The starting design is a 123-residue nanobody that finds no well-defined place on its target, an ADF-H domain of zebrafish twinfilin-2. The structures here are computed, and every effect on binding comes from a computational interface score, not an experiment.

Target sequence: LVLVVTEELREFLARARNGTGRLIQVLIRDEQLVLGAYREPRHSWDKDYDPVLLPLLDPLEPCYILYRLDSKNAQGYEWLFISWSPDQSPVRQKMLYAATRATVKKEFGGGHVKDEMFGTVEEDICLQGYLRHIT

Starting nanobody: EVQLVESGGGLVQPGRSLTLSCAASGFDVGLSTSGWYRQAPGKQRELVAAIRYKRIRYADSVKGRFTISRDNAKNSIYLQMNSLRPEDTALYYCAISRWVRIDDIILEEDLYWGQGTQVTVSS

Predicted structure:
């Protein structure tokens, strides 16, 4: 199963990855990649993390999150690419998100992605989960 | 901080034109669903026009007369209002939604609002 990436989504990701936004959520709806949430920063990346990310996690639905760190590399700001795949979500949806992850990273641009995370419970991908991941 | 500043309202005769402007700061209009609402005395606020990317939606009452546009370089949105009628008299608000949904161009959640600019159409 191959999902179509529309020109609109491609152009949004290209613009947003070079901007100052804090978080982009990407969803699969009707077997198409669609934008979910887009959030501006309030504070530093670490202070924004839990208050901005955790309210967007649906315990019954997977999603992708691109989360901007304040640090930079040669490509610009560094981003985390997070896959949320809660156990209570439908198996078909979990499989669809697993199969489509690489497409989203490619469209966003792998050079902008500092690290990737996967979680089935909030503990896996919250700030403390991230900090454990990088030690 | 997100700020929206509307301008361009005024008193005009029926059949004339006005251009409303909304200058945004603290938020990139190119990454949002933006639009114009209006509220006439004694009425609920209603959507007039919305724009996201290349997609545009108009209220039925303004189709063919009003044109919404966005200038990403100036971080601004505009409403060109032609063939104005007394029924268009209202306080016009610029709005920007933080939620971006591809399947619909409706400004529904997490809106930032401007202060409004009055448009009065009267002979």
């Amino acid at each position: 199963l191959v999902l179509v990436v529309t020109e609109e989504l491609r152009e949004f990701l290209a613009r947003a990855r070079n901007g100052t936004g804090r978080l982009i959520q990407v969803l699969i709806r009707d077997e198409q990649l669609v934008l979910g949430a887009y959030r501006e920063p309030r504070h530093s990346w670490d202070k924004d993390y839990d208050p901005v990310l955790l309210p967007l996690l649906d315990p019954l639905e997977p999603c992708y999150i691109l989360y901007r760190l304040d640090s930079k590399n040669a490509q610009g700001y560094e981003w985390l690419f997070i896959s949320w795949s809660p156990d209570q979500s439908p198996v078909r949806q979990k499989m669809l998100y697993a199969a489509t992850r690489a497409t989203v990273k490619k469209e966003f641009g792998g050079g902008h992605v500092k690290d990737e995370m996967f979680g089935t419970v909030e503990e896996d991908i919250c700030l403390q989960g991230y900090l454990r991941h990088i030690t | 901080e997100v700020q929206l500043v509307e301008s361009g309202g005024g008193l005009v005769q029926p059949g004339r034109s006005l251009t409303l402007s909304c200058a945004a700061s603290g938020f990139d209009v190119g990454l949002s669903t933006s639009g114009w609402y209006r509220q006439a005395p004694g009425k609920q606020r209603e959507l007039v026009a919305a724009i996201r990317y290349k997609r545009i939606r108009y209220a039925d009452s303004v189709k063919g007369r009003f044109t919404i546009s966005r200038d990403n370089a100036k971080n601004s949105i505009y409403l060109q209002m032609n063939s104005l009628r007394p029924e268009d008299t209202a306080l016009y608000y610029c709005a920007i939604s933080r939620w971006v949904r591809i399947d619909d161009i409706i400004l529904e959640e997490d809106l930032y609002w401007g202060q409004g600019t009055q448009v009065t159409v009267s002979s």

Residues are numbered sequentially along each chain, not by an antibody scheme. Each variant carries mutations in the binder and is compared with the reference, the best design up to that point.

The variant W99->L scores as poorly as the starting design. Leucine keeps this CDR3 position hydrophobic while removing the bulky indole ring, but the nanobody still has no settled placement.

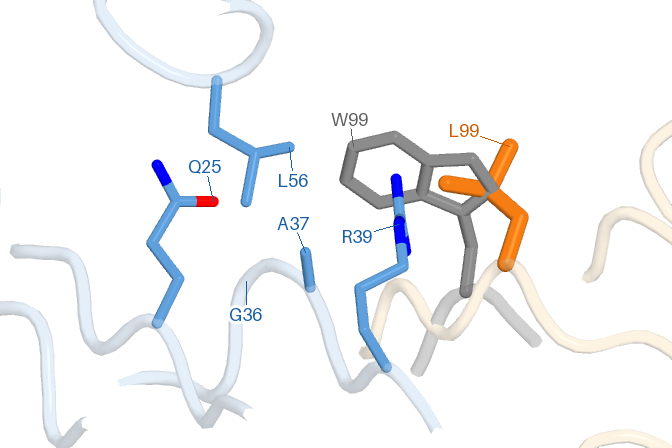
W99->L near target G36, A37 and R39, with the old side chain in gray, the new one in orange and target residues in blue. Only one of the repeated predictions is pictured each time, with dashes for its possible hydrogen bonds; a bond that most other predictions lack is treated as absent in the text.

With G30->L, computed binding stays equally poor. A branched side chain replaces a flexible glycine in CDR1, yet no dependable interface emerges.

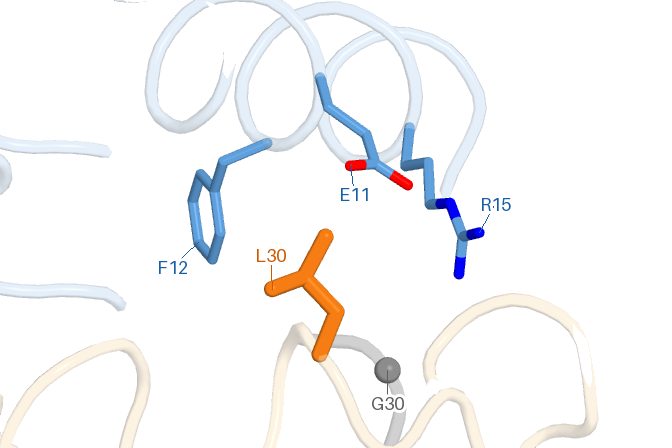
G30->L with target E11, F12 and R15.

R55->Y leaves predicted affinity just as low. Exchanging a positive charge in CDR2 for an aromatic ring does not resolve how the two proteins meet.

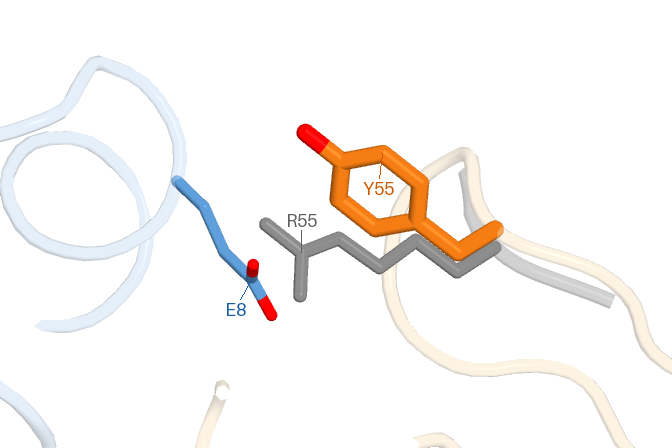
R55->Y beside target E8.

D28->R is likewise no better by the score. It reverses a charge in CDR1, but the complex is too uncertain to assign a partner to either side chain.

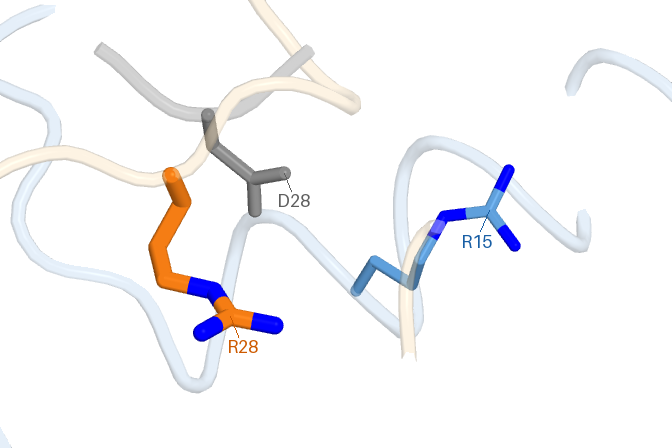
D28->R beside target R15.

For L31->D, the prediction remains poor. A carboxylate replaces a hydrophobic side chain in CDR1, and with no reliable interface to disturb, the tie says little about what this position prefers.

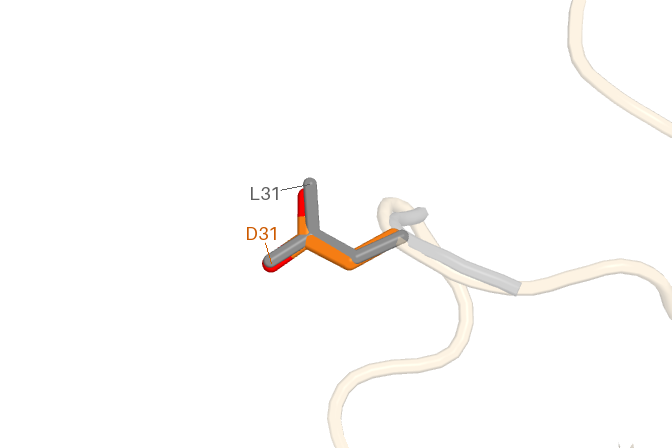
L31->D, with the old binder laid onto the new pose and no target residue close enough to draw.

I102->V makes no difference to computed binding. Shortening this CDR3 side chain by one carbon preserves its branching next to the backbone and leaves the placement unresolved.

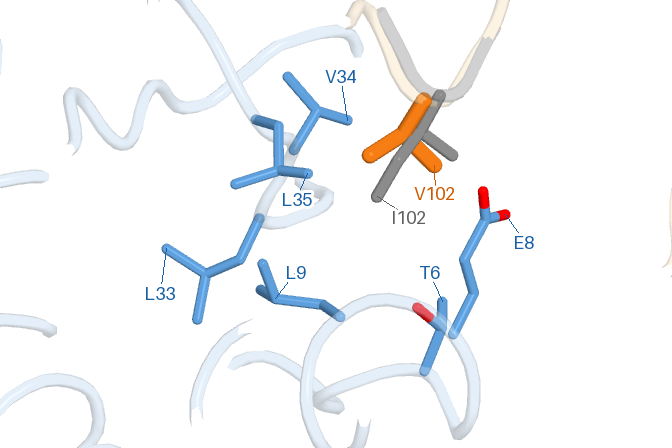
I102->V with target E8, L9, V34 and L35.

Y53->H fares as poorly in the calculation as the reference. A smaller, more polar ring in CDR2 yields no trustworthy contacts, so the starting design is retained.

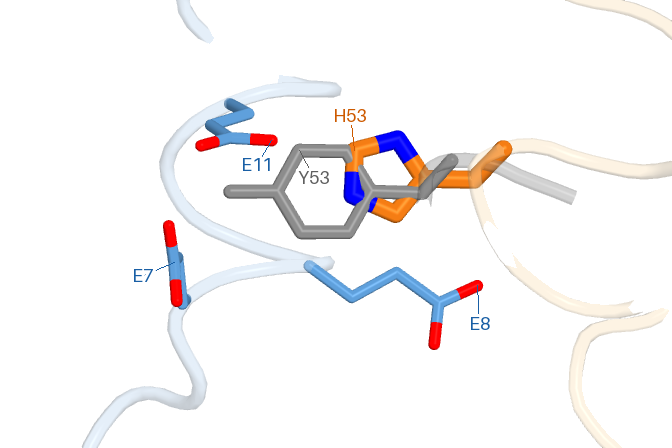
Y53->H with target E7, E8 and E11.

The variant R98->S/W99->L/I102->L is predicted to bind better and becomes the reference. The nanobody now has a defined position, with its L102 packing against target E8, in a helix, and target V34, in a strand. Binder S98 and L99 only graze target Y38 and R39. Smaller side chains at 98 and 99 may let CDR3 approach the strand, and removing R98 may relieve repulsion from target R39. No one mutation can be credited, although W99->L alone was not enough.

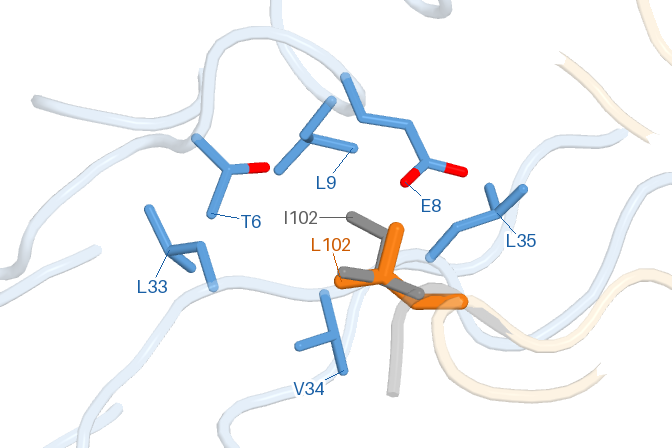
I102->L with target E8, L9, V34 and L35.

On this background, G26->P leaves predicted affinity about the same and is not kept. In CDR1, the glycine brushes target E40, whereas the proline brushes target T20 as the nanobody shifts. Binder S32 and S98 gain hydrogen bonds to target E40, and binder L99 settles against target R39. Meanwhile, binder R52 and R55 lose their salt bridges to target E8, and binder Y53 stops packing against target E11. The gains plausibly offset these losses along the helix.

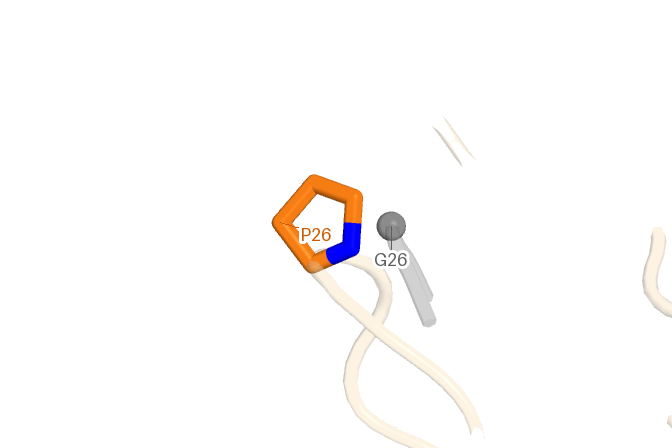
G26->P, with no target residue close enough to draw.

Computed binding goes down with G30->Y. The glycine makes only glancing contact with R15 of the target helix, and with tyrosine in its place the complex is no longer reliably defined. There are thus no new contacts from which to read a cause.

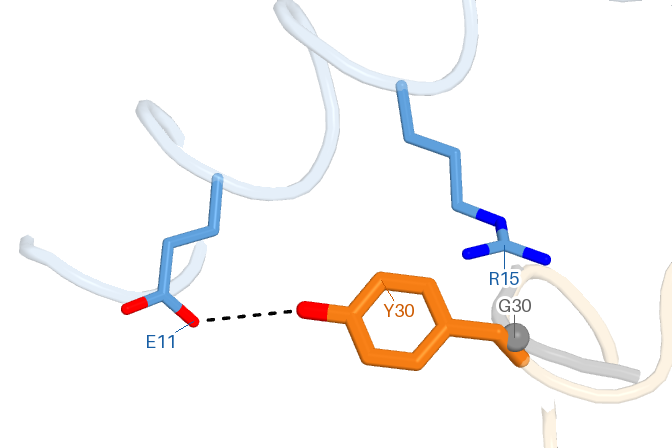
G30->Y with target E11 and R15.

G30->L/Y53->W/L99->I is inferior by the score, and it too loses the defined placement. In the reference, binder Y53 lies against target E8 and E11 and hydrogen-bonds to E11, while binder G30 and L99 touch the target only lightly. Disturbing the tyrosine is one possible cause, but this variant cannot separate the three mutations.

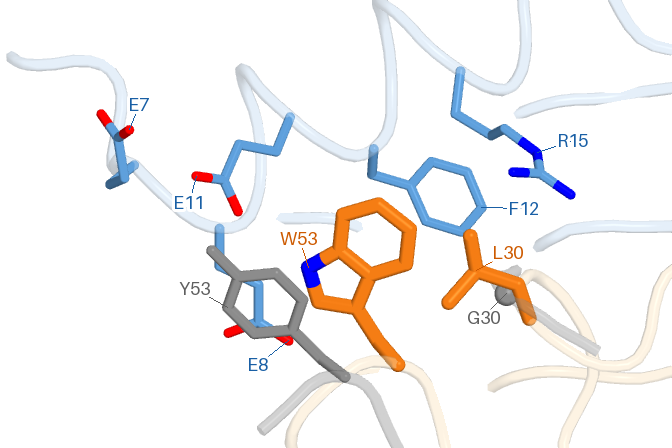
Y53->W and G30->L with target E8, E11, F12 and R15.

G30->F/Y53->S/R101->L is predicted to bind about as well as the reference, which stays in place. Binder F30 now rests against target R15, but S53 gives up the tyrosine's packing and hydrogen bond and merely skims target E8. Position 101 in CDR3 remains at the margin, near target G36. Elsewhere, binder S32 and S98 gain hydrogen bonds to target E40, while binder F27 loses its packing there. A neutral total may conceal mutations with opposing effects.

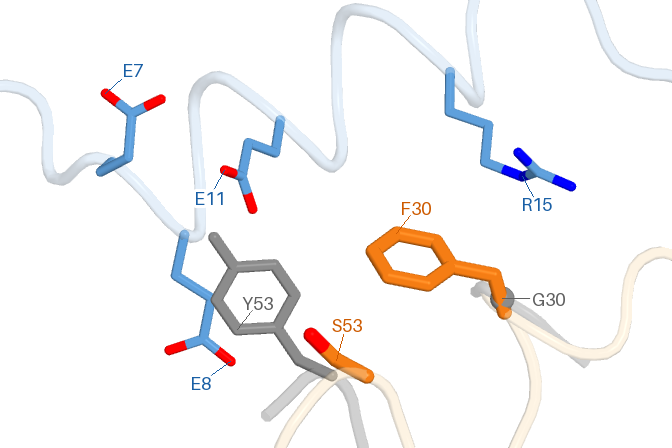
Y53->S and G30->F with target E7, E8, E11 and R15.

The calculation is also largely indifferent to Y53->W/R57->E/L99->I, which is not carried forward. The larger ring of binder W53 spreads over target E8, E11, F12 and R15 but lacks the tyrosine's hydrogen bond. Binder K54 gains a salt bridge to target E11, while binder R52 and R55 lose theirs to target E8. Position 57 has no lasting contact before or after, and position 99 stays peripheral. Since Y53->W and L99->I are tolerated here, G30->L becomes the likelier cause of the loss seen when it accompanied them, though R57->E clouds the comparison.

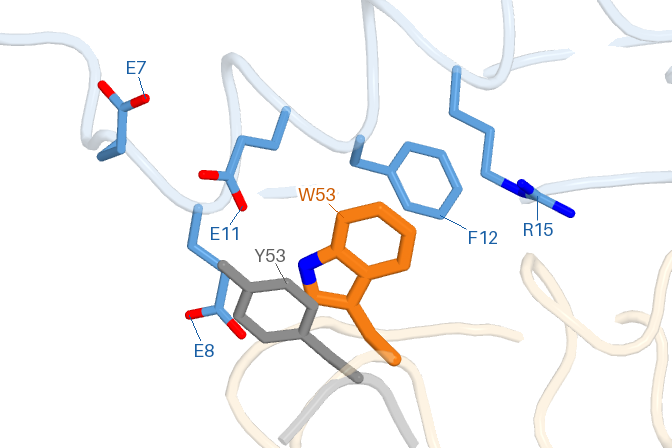
Y53->W with target E8, E11, F12 and R15.

Predicted affinity falls with S98->L. The serine lies just within reach of target Y38 and R39, and with leucine the nanobody has no dependable position. This suggests that CDR3 needs a small or uncharged polar residue here, which also fits the poor predictions for designs bearing R98.

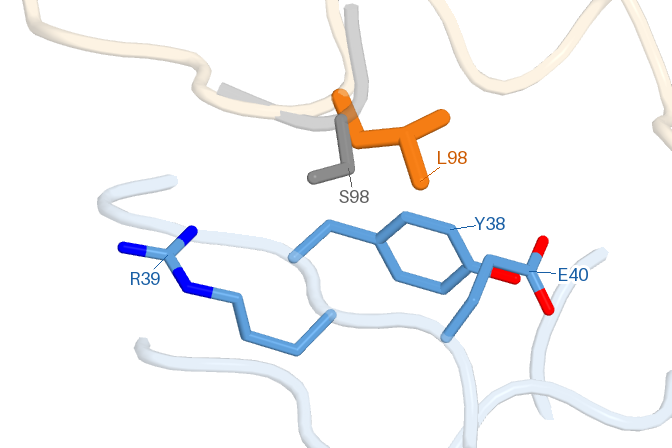
S98->L with target Y38, R39 and E40.

G30->F on its own is favored by the calculation and joins the reference. Where glycine scarcely reached target R15, the phenyl ring packs against both E11 and R15, one turn apart on the target helix. The methylene groups of these charged residues offer a plausible surface for a flat, nonpolar ring. Bulk alone seems insufficient, since tyrosine was disfavored and leucine helped in neither setting. Tyrosine's hydroxyl may be hard to accommodate, although the contacts do not establish this.

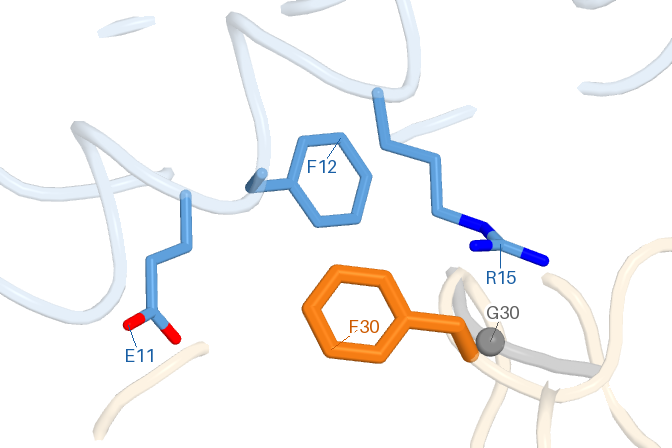
G30->F with target E11, F12 and R15.

R101->L is predicted to bind worse than this new reference. The leucine packs against G36 of the target strand, which the arginine only grazes, so the contacts do not explain the decline. Lost positive charge near an acidic surface is one possibility.

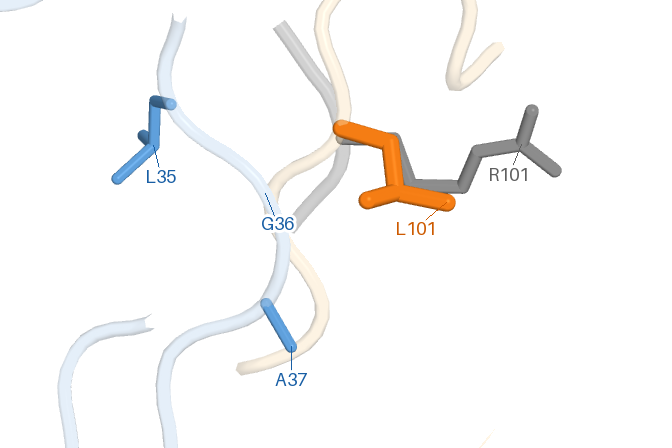
R101->L with target L35, G36 and A37.

With S34->M/R101->L/D104->L, computed binding again goes down. Binder positions 34 in CDR1 and 104 in CDR3 make no steady contact in either form, and L101 only brushes target R29 and L35. The nanobody shifts, and its R52 trades the salt bridge with target E8 for hydrogen bonds to the backbone of target L35 and G36. Packing is also lost between binder F27 and target E40, and between binder V100 and target L35. R101->L is unfavorable alone and may contribute, but the roles of the other mutations are unresolved.

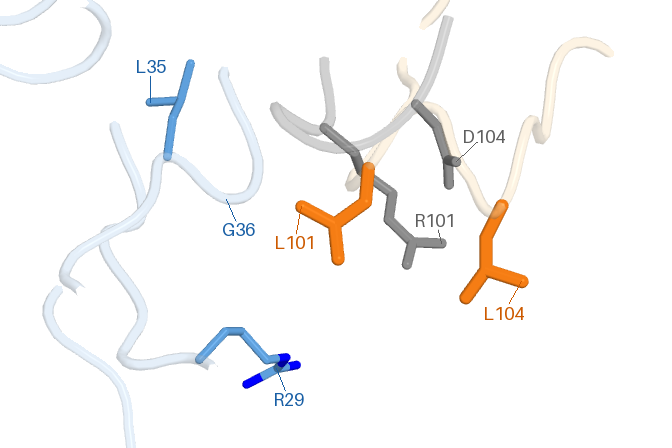
R101->L and D104->L with target R29, L35 and G36.

Predicted affinity rises with S32->N, and this variant becomes the reference. The CDR1 serine has no persistent partner, whereas asparagine packs against target Y38 and hydrogen-bonds to target E40 in the loop beyond the strand. Its longer reach and amide donor appear well suited to that carboxylate. Binder V100 also gains a backbone hydrogen bond to target R39 while giving up its packing against target L35.

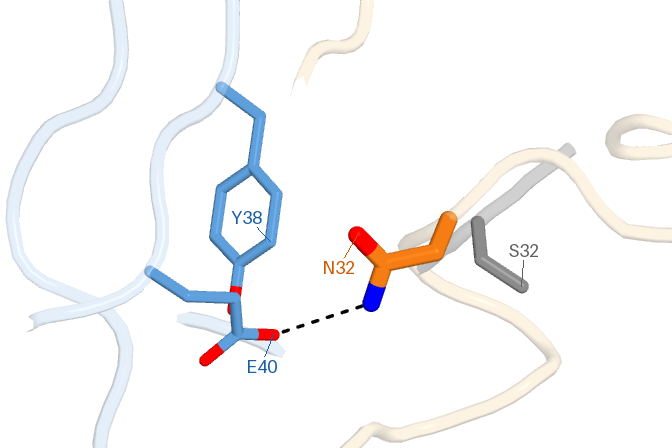
S32->N with target Y38 and E40.

Y53->G is disfavored by the calculation. Removing the CDR2 ring abolishes its packing against target E8 and E11 and its hydrogen bond to E11, and binder R52 loses its salt bridge to target E8. New packing of binder F30 against target F12 and a salt bridge from binder K54 to target E11 apparently fail to compensate. An aromatic residue seems useful here, since tryptophan was tolerated in one combination and serine broke even only alongside the favorable F30.

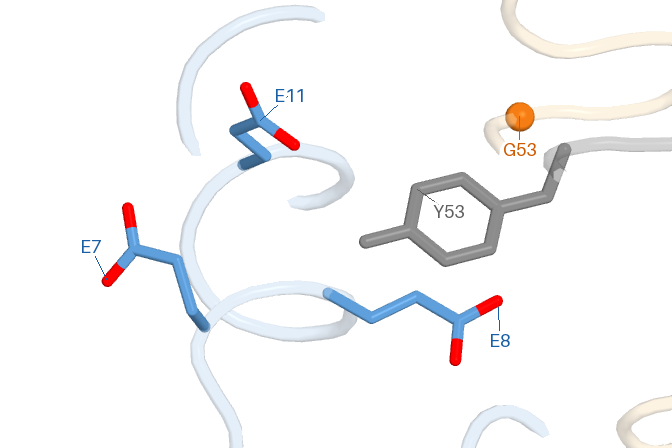
Y53->G with target E7, E8 and E11.

The best design overall is G30->F/S32->N/R98->S/W99->L/I102->L. It is predicted to bind far better than the starting nanobody, although confidence in its modelled interface is only moderate.

Final sequence: EVQLVESGGGLVQPGRSLTLSCAASGFDVFLNTSGWYRQAPGKQRELVAAIRYKRIRYADSVKGRFTISRDNAKNSIYLQMNSLRPEDTALYYCAISSLVRLDDIILEEDLYWGQGTQVTVSS

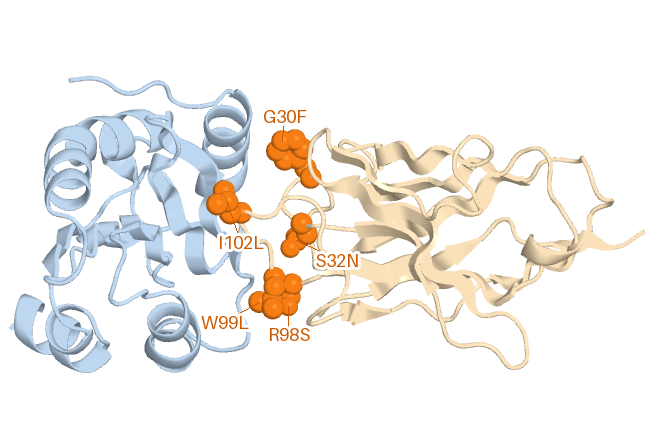
The whole final complex, with the target in pale blue, the binder in pale orange and side chains that differ from the start as orange spheres.

Against this target, the predictions favor a binder that covers both the helix and the neighboring strand. On the helix, they favor nonpolar and aromatic side chains: binder F30 against target E11 and R15, binder Y53 against target E8 and E11, and binder L31 among target F12, R15, A16 and the strand's Y38. Complementary charges accompany this packing, with binder R52 and R55 paired to target E8, binder D28 to target R15, and binder D110 to R42 in the target loop.

Along the strand, the modelled CDR3 pairs backbone to backbone, binder V100 with target Y38 and binder L102 with target G36, while these aliphatic residues pack against target Y38 and V34, respectively. Target E40 is met by the ring of binder F27 and, favorably, by an amide at binder position 32. The predictions prefer a small serine at binder position 98 and arginine at 101, and they argue against leucine at either site, tyrosine or probably leucine at 30, and stripping the ring from 53. No variant that gives up a salt bridge to target E8 improves computed binding, whatever it gains elsewhere.